# Fitting a nanobody to the strands of a DUF6883 domain

An aspartate sits on one strand of our target, a bacterial DUF6883 domain-containing protein, with isoleucines on one side and a phenylalanine and a proline on the other. It is a negative charge in an otherwise greasy stretch of chain.

Target sequence: MKLPNPSKTFIDDNKLAGYSLNVNHDEGKHKARVFKSALNLTIDNIEELKQALLEAVKTYEAILDKANSYGQKYIIDFPLTRDNKTAIVHSVWIVRNDENFPRLVTCYLL

Starting nanobody, 118 residues: EVQLVESGGGLVQPGRSLTLSCAASGFTSPIRYDGWYRQAPGKQRELVAAILNGQTYYADSVKGRFTISRDNAKNSIYLQMNSLRPEDTALYYCARREISGGEATEVWGQGTQVTVSS

Computed backbone of the complex, before any changes:
Amino acid sequence: MKLPNPSKTFIDDNKLAGYSLNVNHDEGKHKARVFKSALNLTIDNIEELKQALLEAVKTYEAILDKANSYGQKYIIDFPLTRDNKTAIVHSVWIVRNDENFPRLVTCYLL
Amino acid sequence: EVQLVESGGGLVQPGRSLTLSCAASGFTSPIRYDGWYRQAPGKQRELVAAILNGQTYYADSVKGRFTISRDNAKNSIYLQMNSLRPEDTALYYCARREISGGEATEVWGQGTQVTVSS
């Protein structure tokens, strides 16, 4: 299935910069190191990752994930190629109960 | 209980071929993702090849040399490795994800060692 209102997709830059691409984050640092080693993608390339995520919401089918008290979660796994390297991005999205657009929860490489 | 078990690793000379097998058991849902990964000593685990929703993807370093395939009748995932090089030396793992209506889960095998040395 496709997510609603993909043009209104919300990605919090602090989530990408502060967690997914932050090599110094206590819980996220291992995921950030994988982005660097697999795709040479670091916080300096945050806009590139953000655009790939925005495009993925428009392009790929989402898989239903578990709902929580805030809304319904979805998974989009998609390929990302950078510098002749390819990896599969795992991205988790939520559509909150009182909203009608996707918000990024987290992402990391498979 | 779900399980993945790798086999087929070994010591081979450069330029030779190996086929790795990953026997899957206990999975009851459709499969979204199968991947082969490798980890060399002192390095991070890296993706080698994947099947995602019926499409195959390869690391650039193995394109044209390695082929991933799945045989649903045998519940197995394969990695055909041709023209092996010393830099392909690593512990090779398979990983799988099911399609589910809940939280995504990922299952890993224990790994099989491939050593390419003259």

All structures and binding changes here come from computer prediction, not from laboratory measurement. Each mutant is made from, and compared with, the baseline, meaning the best design so far. Numbering runs sequentially along each chain rather than following an antibody scheme, and residues belong to the nanobody unless marked as the target's. CDR1, CDR2 and CDR3 are the nanobody's three variable loops.

## CDR1 and CDR2

The first mutant has lysine in place of Arg32, arginine in place of Tyr33, tryptophan in place of Leu52 and valine in place of Tyr57. The starting design has no reliable position on the target, so the old residues have no contacts to describe. The prediction classes this mutant as affinity-reducing. Its position is uncertain too, which leaves the decline unexplained.

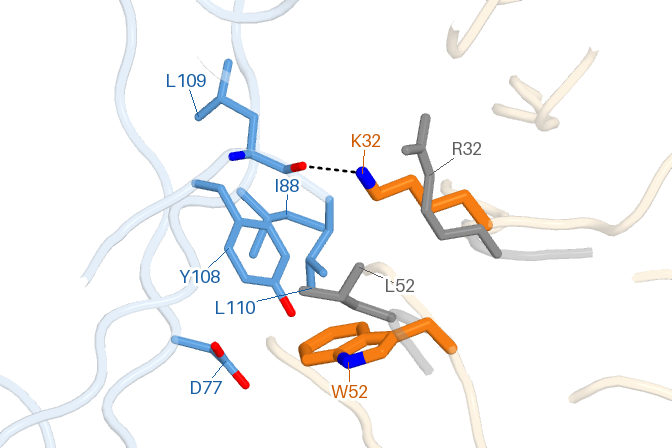
Trp52 and Lys32 near target Asp77, Ile88 and Leu110, with the old binder laid onto the new pose; old side chains are gray, new ones orange and target residues blue. These views use one predicted model apiece and draw its polar contacts as dashes; the text follows the consensus of the predictions, so the two can differ.

Next come isoleucine in place of Leu52 and histidine in place of Asn53, both in CDR2. The pair appears detrimental to predicted binding. Again there is no trustworthy pose from which to read a reason.

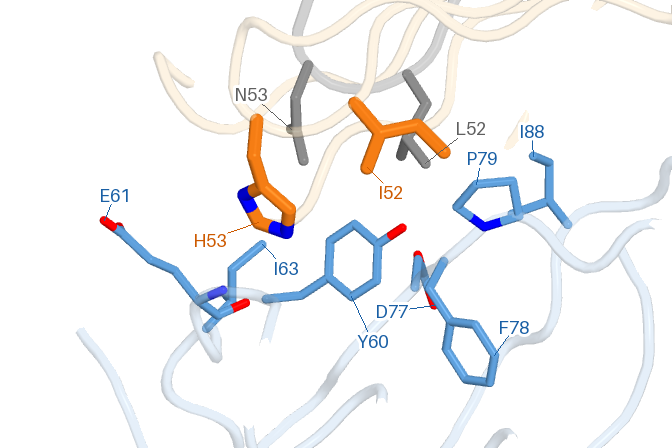
Isoleucine at 52 and histidine at 53, near target Ile63, Asp77, Phe78 and Ile88.

Another mutant pairs isoleucine in place of Leu52 with valine in place of Tyr33, in CDR1. The predicted consequence is greatly strengthened binding, and this becomes the baseline.

The nanobody now has a definite pose. Val33 rests against target Asp77 and Leu110, while Ile52 meets target Asp77, Phe78 and Ile88. Compact, branched side chains plausibly let the loops lie close to the strands. Ile52 also occurs in the previous mutant, which points toward Val33, but neither mutant separates the contributions.

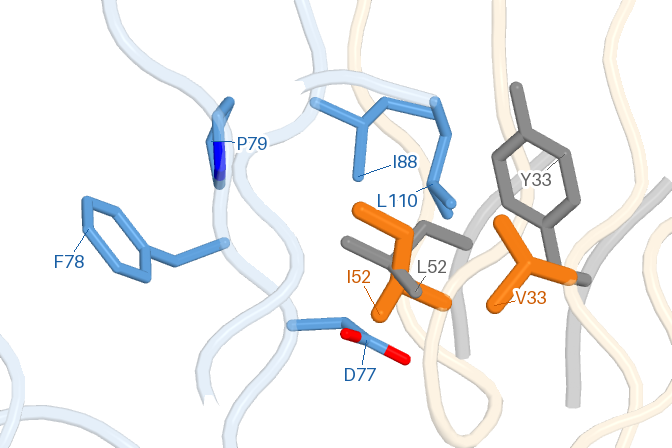
Isoleucine at 52 and valine at 33, with target Asp77, Phe78, Ile88 and Leu110.

## CDR3 and its neighbours

Four mutations fall within CDR3: valine in place of Arg97, arginine in place of Gly101, serine in place of Gly102 and methionine in place of Ala104. Arg97 touches target Leu110 and hydrogen-bonds to its backbone. Both glycines make backbone hydrogen bonds to target Asp65, and Gly102 makes another to target His90. Ala104 lies against target Tyr108 and bonds to it through the backbone.

This mutant is computed to be strongly affinity-reducing, and the pose becomes uncertain. Larger side chains may keep the loop's backbone from approaching the target, although losing the arginine could matter as much.

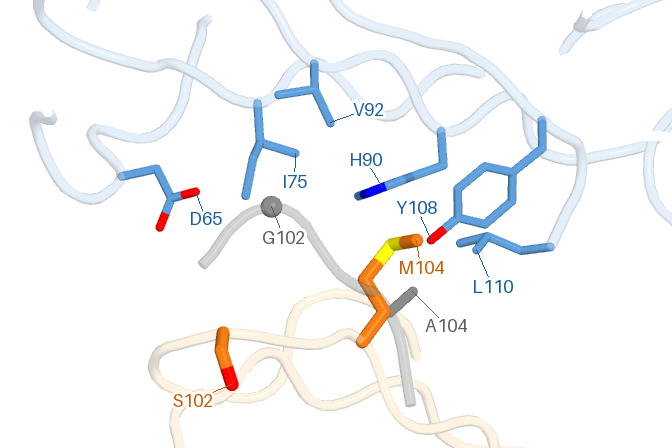
Methionine at 104 and serine at 102, laid onto the earlier design's pose near target Asp65, His90 and Tyr108.

Now take lysine in place of Val33, glycine in place of Arg97, leucine in place of Ile99 and isoleucine in place of Ala104. Besides the contacts just described, this involves those of Ile99 with target Ile75 and His90. The set appears highly detrimental to modelled binding. No dependable pose remains, and no single mutation can be blamed.

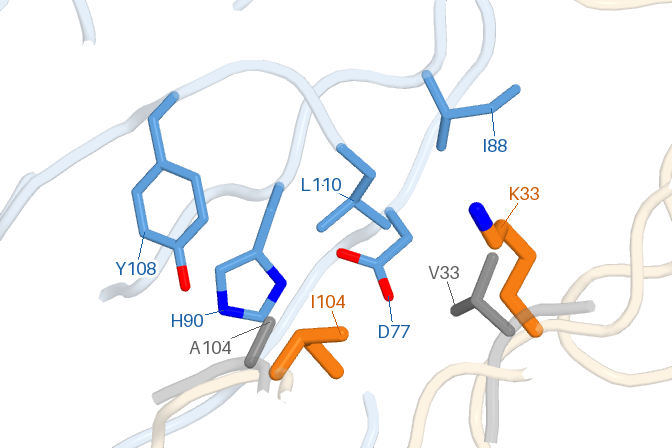
Isoleucine at 104 and lysine at 33, near target Asp77, His90, Tyr108 and Leu110.

The next mutant has valine in place of Ile52, serine in place of Asn53, glutamate in place of Arg97 and alanine in place of Gly101. In the baseline, Ile52 covers the patch around target Phe78, and the other three touch target Ile63, Leu110 and Asp65, respectively. The expected consequence is greatly weakened binding. The model cannot place this nanobody with confidence. Glutamate may be unwelcome near target Asp77, but it is only one of four suspects.

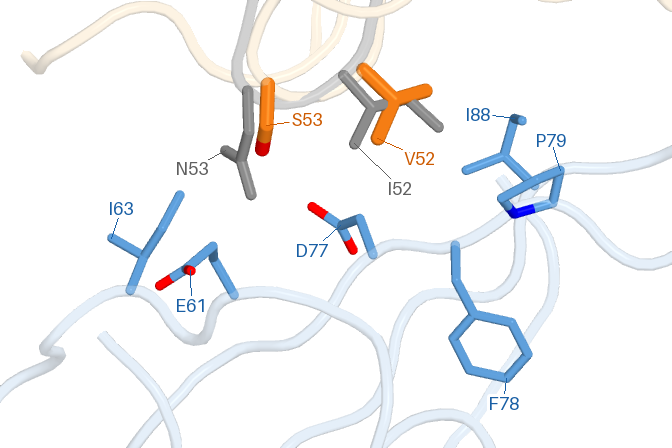
Valine at 52 and serine at 53, near target Ile63, Asp77, Phe78 and Ile88.

## Around the aspartate and out to the rim

One mutant spans all three loops, with phenylalanine in place of Ser29, histidine in place of Asn53, phenylalanine in place of Tyr57 and leucine in place of Glu106. Asn53 touches target Ile63, Tyr57 touches target Tyr60 and Pro79, and the other two have no lasting contact. Its predicted classification is affinity-enhancing, and all four mutations are carried forward.

The pose shifts. His53 keeps target Ile63, reaches target Ile75 and hydrogen-bonds to target Asp77. Phe57 lies on target Pro79 and Thr86, Leu106 finds target Leu110, and Phe29 stays clear. Two salt bridges form, from Arg97 to target Asp77 and from Glu103 to target Lys31, while a few contacts lapse, including that of Val33 with target Leu110. Better charge pairing and new nonpolar packing probably help, but the credit belongs to the group.

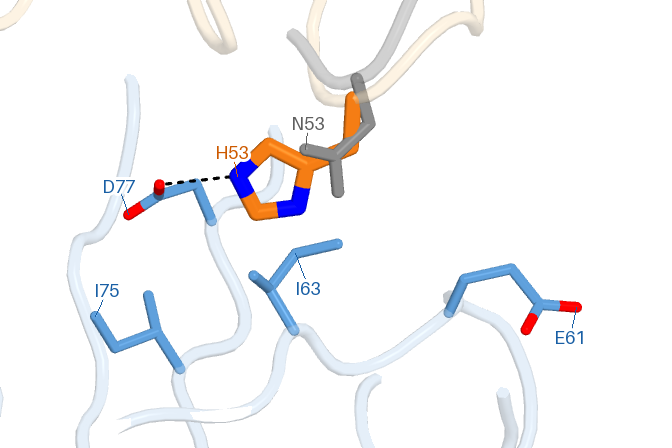
Histidine in place of Asn53, with target Glu61, Ile63, Ile75 and Asp77.

Methionine in place of Asp34 changes a CDR1 residue with no stable hold on the target. It appears beneficial to predicted binding and joins the baseline. Met34 makes no regular contact either, and His53 loses its hydrogen bond to target Asp77, so contacts do not explain the gain. Removing a charge beside Val33 might help the nanobody's own packing.

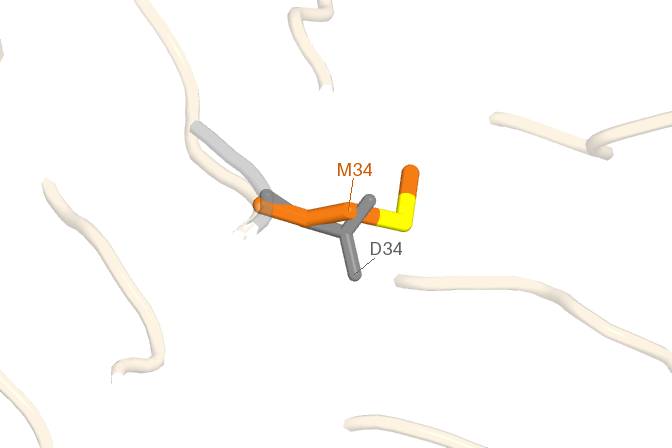
Methionine in place of Asp34, with no target residue close enough to draw.

In CDR2, a mutant puts tryptophan in place of Gln55 and asparagine in place of Phe57. Gln55 only grazes target Tyr60 and Glu61, whereas Phe57 sits on target Pro79 and Thr86. The computed consequence is much weaker binding.

In a shifted pose, Trp55 covers target Pro79, Thr86 and Ile88, and Asn57 is left without a partner. Arg97 loses its salt bridge and Leu106 leaves target Leu110. Supplying the aromatic ring from a different position seems to pull the rest of the interface out of line.

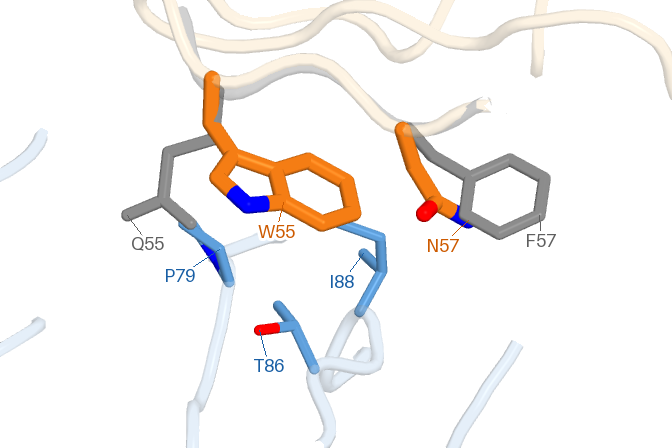
Tryptophan at 55 and asparagine at 57 near target Pro79, Thr86 and Ile88, with the old binder laid onto the new pose.

Arginine in place of Ser100 alters a CDR3 position with no consistent target contact. The model classes it as affinity-neutral, and the baseline stands. Arg100 finds no partner either, which probably explains the tolerance, although Gln44 gains a hydrogen bond to target Lys85.

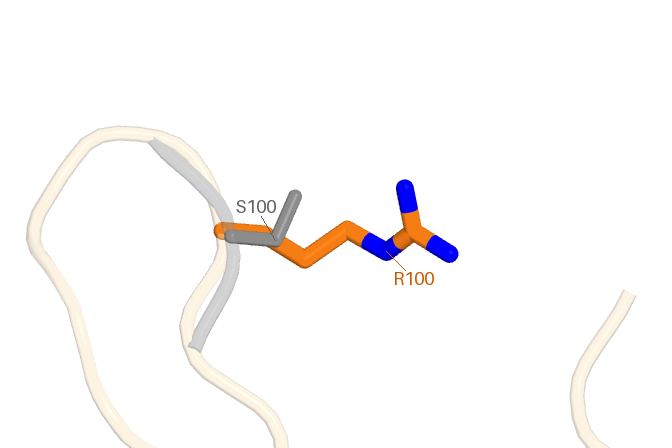
Arginine in place of Ser100, with no target residue in drawing range.

Serine in place of Pro30 likewise changes a residue that stays off the target, this time in CDR1. It appears severely detrimental to predicted binding. Ser30 also stays off the target, so the contacts offer no explanation. Proline restricts backbone motion, and it may hold this loop in a useful shape.

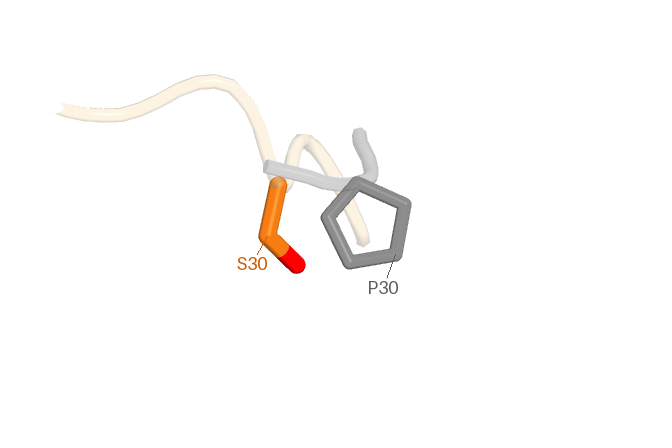
Serine in place of Pro30, with the old binder laid onto the new pose and no target residue near enough to show.

## The salt bridges

Consider threonine in place of Arg32, tyrosine in place of Glu103, histidine in place of Thr105 and phenylalanine in place of Leu106. Arg32 brushes target Ile63 and Glu103 pairs with target Lys31. Thr105 skims target Leu110, and Leu106 presses against it. The predicted consequence is sharply weakened binding.

Thr32 loses touch, and Tyr103 lies against target Lys31 with no charge to offer. His105 and Phe106 keep their predecessors' contacts, and His53 regains its hydrogen bond. The missing salt bridge is conspicuous, but four simultaneous mutations cannot establish it as the cause.

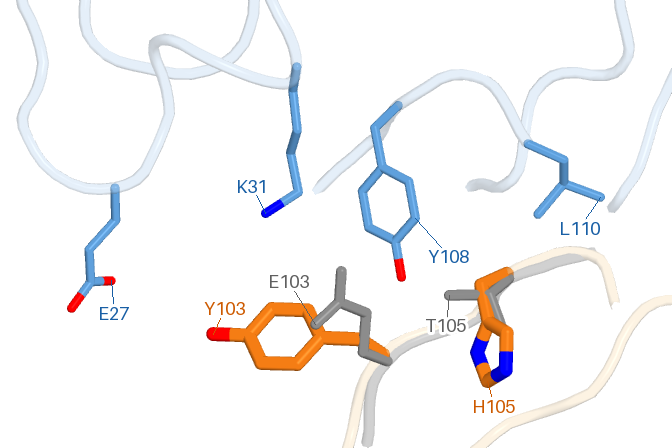
Tyrosine at 103 and histidine at 105, with target Glu27, Lys31, Tyr108 and Leu110.

Another mutant carries tyrosine in place of Val33, proline in place of Arg97, tyrosine in place of Ile99 and threonine in place of Glu103. Val33 touches target Asp77, Ile99 grazes target Ile75 and His90, and the other two form the salt bridges. The prediction rates it strongly affinity-reducing. No reliable pose survives, perhaps because added bulk, lost charges and a constrained CDR3 backbone arrive together.

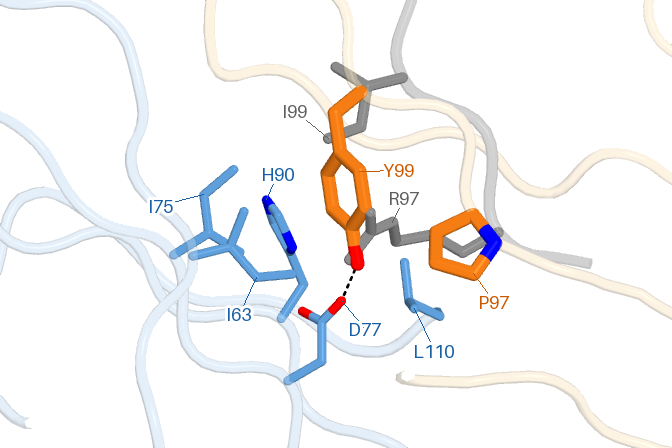
Tyrosine at 99 and proline at 97, near target Ile75, Asp77, His90 and Leu110.

Glutamine in place of Glu103 removes the charge that pairs with target Lys31 while keeping nearly the same shape. It appears inconsequential for modelled binding, and the baseline keeps glutamate. Gln103 only brushes target Lys31 and Tyr108. This salt bridge therefore seems dispensable, and its loss alone is unlikely to explain the two preceding results. Exposed charge pairs often contribute little, because water serves each partner well.

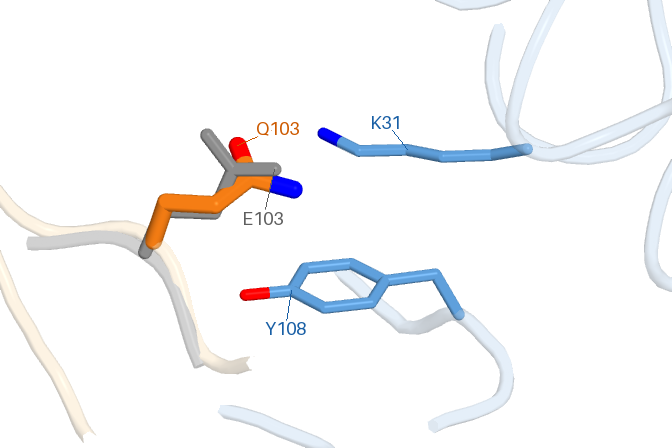
Glutamine in place of Glu103, with target Lys31 and Tyr108.

## Across the face of the strands

Tyrosine in place of Val33 restores the starting residue where valine rests on target Asp77. The expected consequence is greatly weakened binding. Tyr33 contacts target Ile88 and Leu110 instead, and Phe57 trades target Thr86 for target Tyr60. This single mutation shows that valine matters in its own right, probably because the space by the aspartate is too small for a ring.

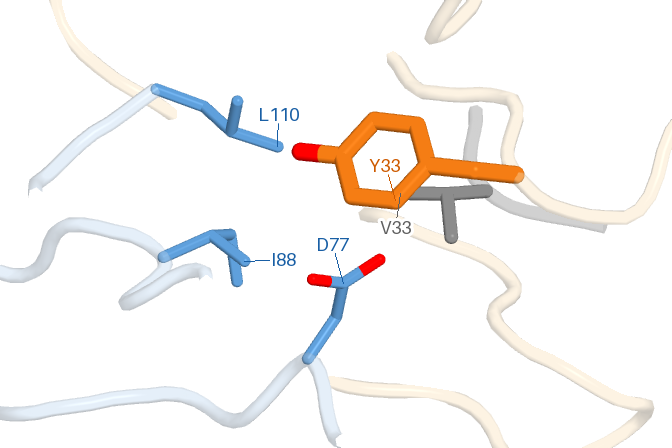
Tyrosine in place of Val33, with target Asp77, Ile88 and Leu110.

A CDR2 mutant has asparagine in place of His53, which touches target Ile63, and proline in place of Thr56, which has no regular contact. Its computed classification is affinity-neutral, and it is not kept. Asn53 still meets target Ile63, Pro56 stays clear, and framework Leu47 picks up target Ala87. The histidine ring seems unnecessary in this setting.

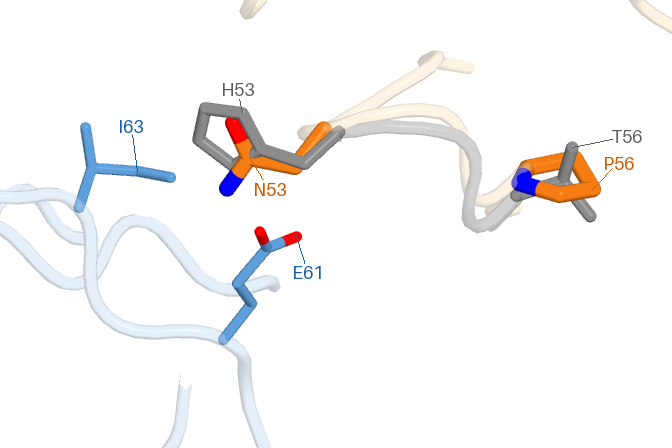
Asparagine at 53 and proline at 56, with target Glu61 and Ile63.

Valine in place of Ala104 changes a CDR3 residue that sits against target His90 and Tyr108, with a backbone hydrogen bond to the latter. It appears highly detrimental to predicted binding. Val104 keeps that bond and the histidine contact, but packs against target Leu110 instead of target Tyr108. Two extra methyl groups seem to be more than this spot accommodates, consistent with the earlier mutants carrying methionine or isoleucine here.

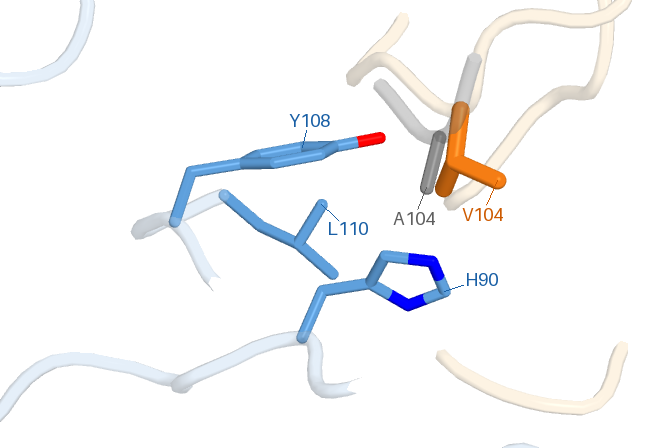
Valine in place of Ala104, with target His90, Tyr108 and Leu110.

Valine in place of Ala104 recurs alongside serine in place of Gly54, tryptophan in place of Arg97 and glutamate in place of Leu106. Gly54 has no steady partner, Arg97 bridges to target Asp77, and both Arg97 and Leu106 touch target Leu110. The modelled consequence is much weaker binding.

Ser54 gains a hydrogen bond to target Glu61, but Trp97 touches only target Leu110 and Val104 only target His90. Glu106 loses contact, and Val33 leaves target Asp77. New hydrogen bonds here and elsewhere apparently cannot make up for these losses.

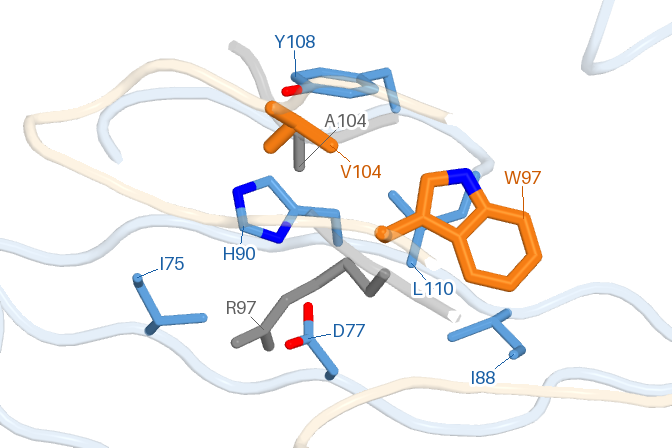
Valine at 104 and tryptophan at 97, with target Asp77, His90, Tyr108 and Leu110.

Asparagine in place of His53 and proline in place of Thr56 return, now with valine in place of Ile31 and tyrosine in place of Thr105. His53 touches target Ile63, Thr105 skims target Leu110, and the other two stay off the target. The predicted classification is affinity-enhancing, and this mutant becomes the baseline.

The new residues contact the target much as the old ones do, and Leu47 again gains target Ala87. Since the CDR2 pair is neutral alone, the gain probably involves Val31, Tyr105 or both, though the contacts do not reveal how.

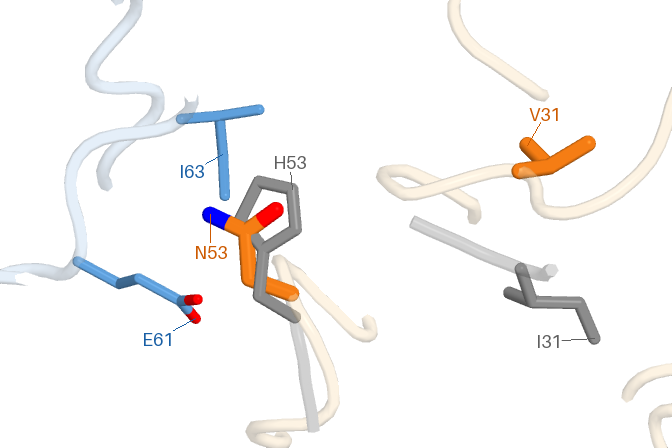
Asparagine at 53 and valine at 31, with target Glu61 and Ile63.

## The whole interface

That last mutant is the best design overall, with a confident pose and far better predicted binding than the start. It carries Phe29, Val31, Val33, Met34, Ile52, Pro56, Phe57, Tyr105 and Leu106, while position 53 is back to asparagine.

Final sequence: EVQLVESGGGLVQPGRSLTLSCAASGFTFPVRVMGWYRQAPGKQRELVAAIINGQPFYADSVKGRFTISRDNAKNSIYLQMNSLRPEDTALYYCARREISGGEAYLVWGQGTQVTVSS

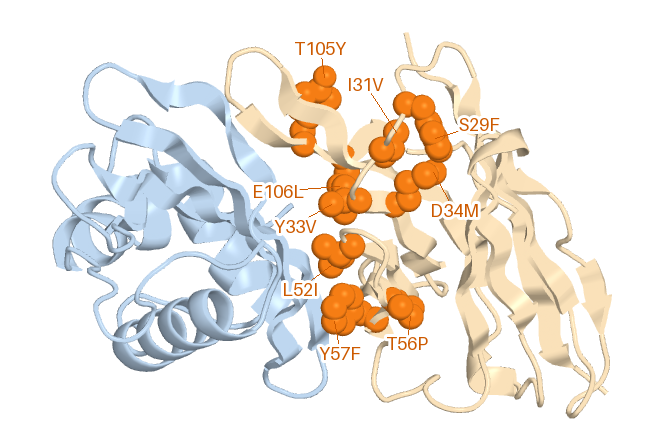
The final complex, with the target pale blue, the nanobody pale orange and side chains that differ from the start as orange spheres.

The predictions favor compact nonpolar side chains around target Asp77, with a positive charge to meet it. Val33 and Ile52 supply the packing, the latter extending to target Phe78 and Ile88, and Arg97 supplies the salt bridge. Every mutant lacking that arginine fares far worse, although none changes it alone.

Around this centre, they favor a very small residue at 104, against target His90 and Tyr108, an aromatic ring at 57 over target Pro79, and a nonpolar side chain at 106 on target Leu110. Framework Leu47 covers target Thr86 through Ile88, and Arg32 and Asn53 meet target Ile63. Positions 53, 100 and 103 allow some variation.

The clearest things to avoid are extra bulk at 33 or 104 and the loss of Pro30. That proline, like the favored methionine at 34, shows that a residue can affect predicted binding without any steady contact with the target.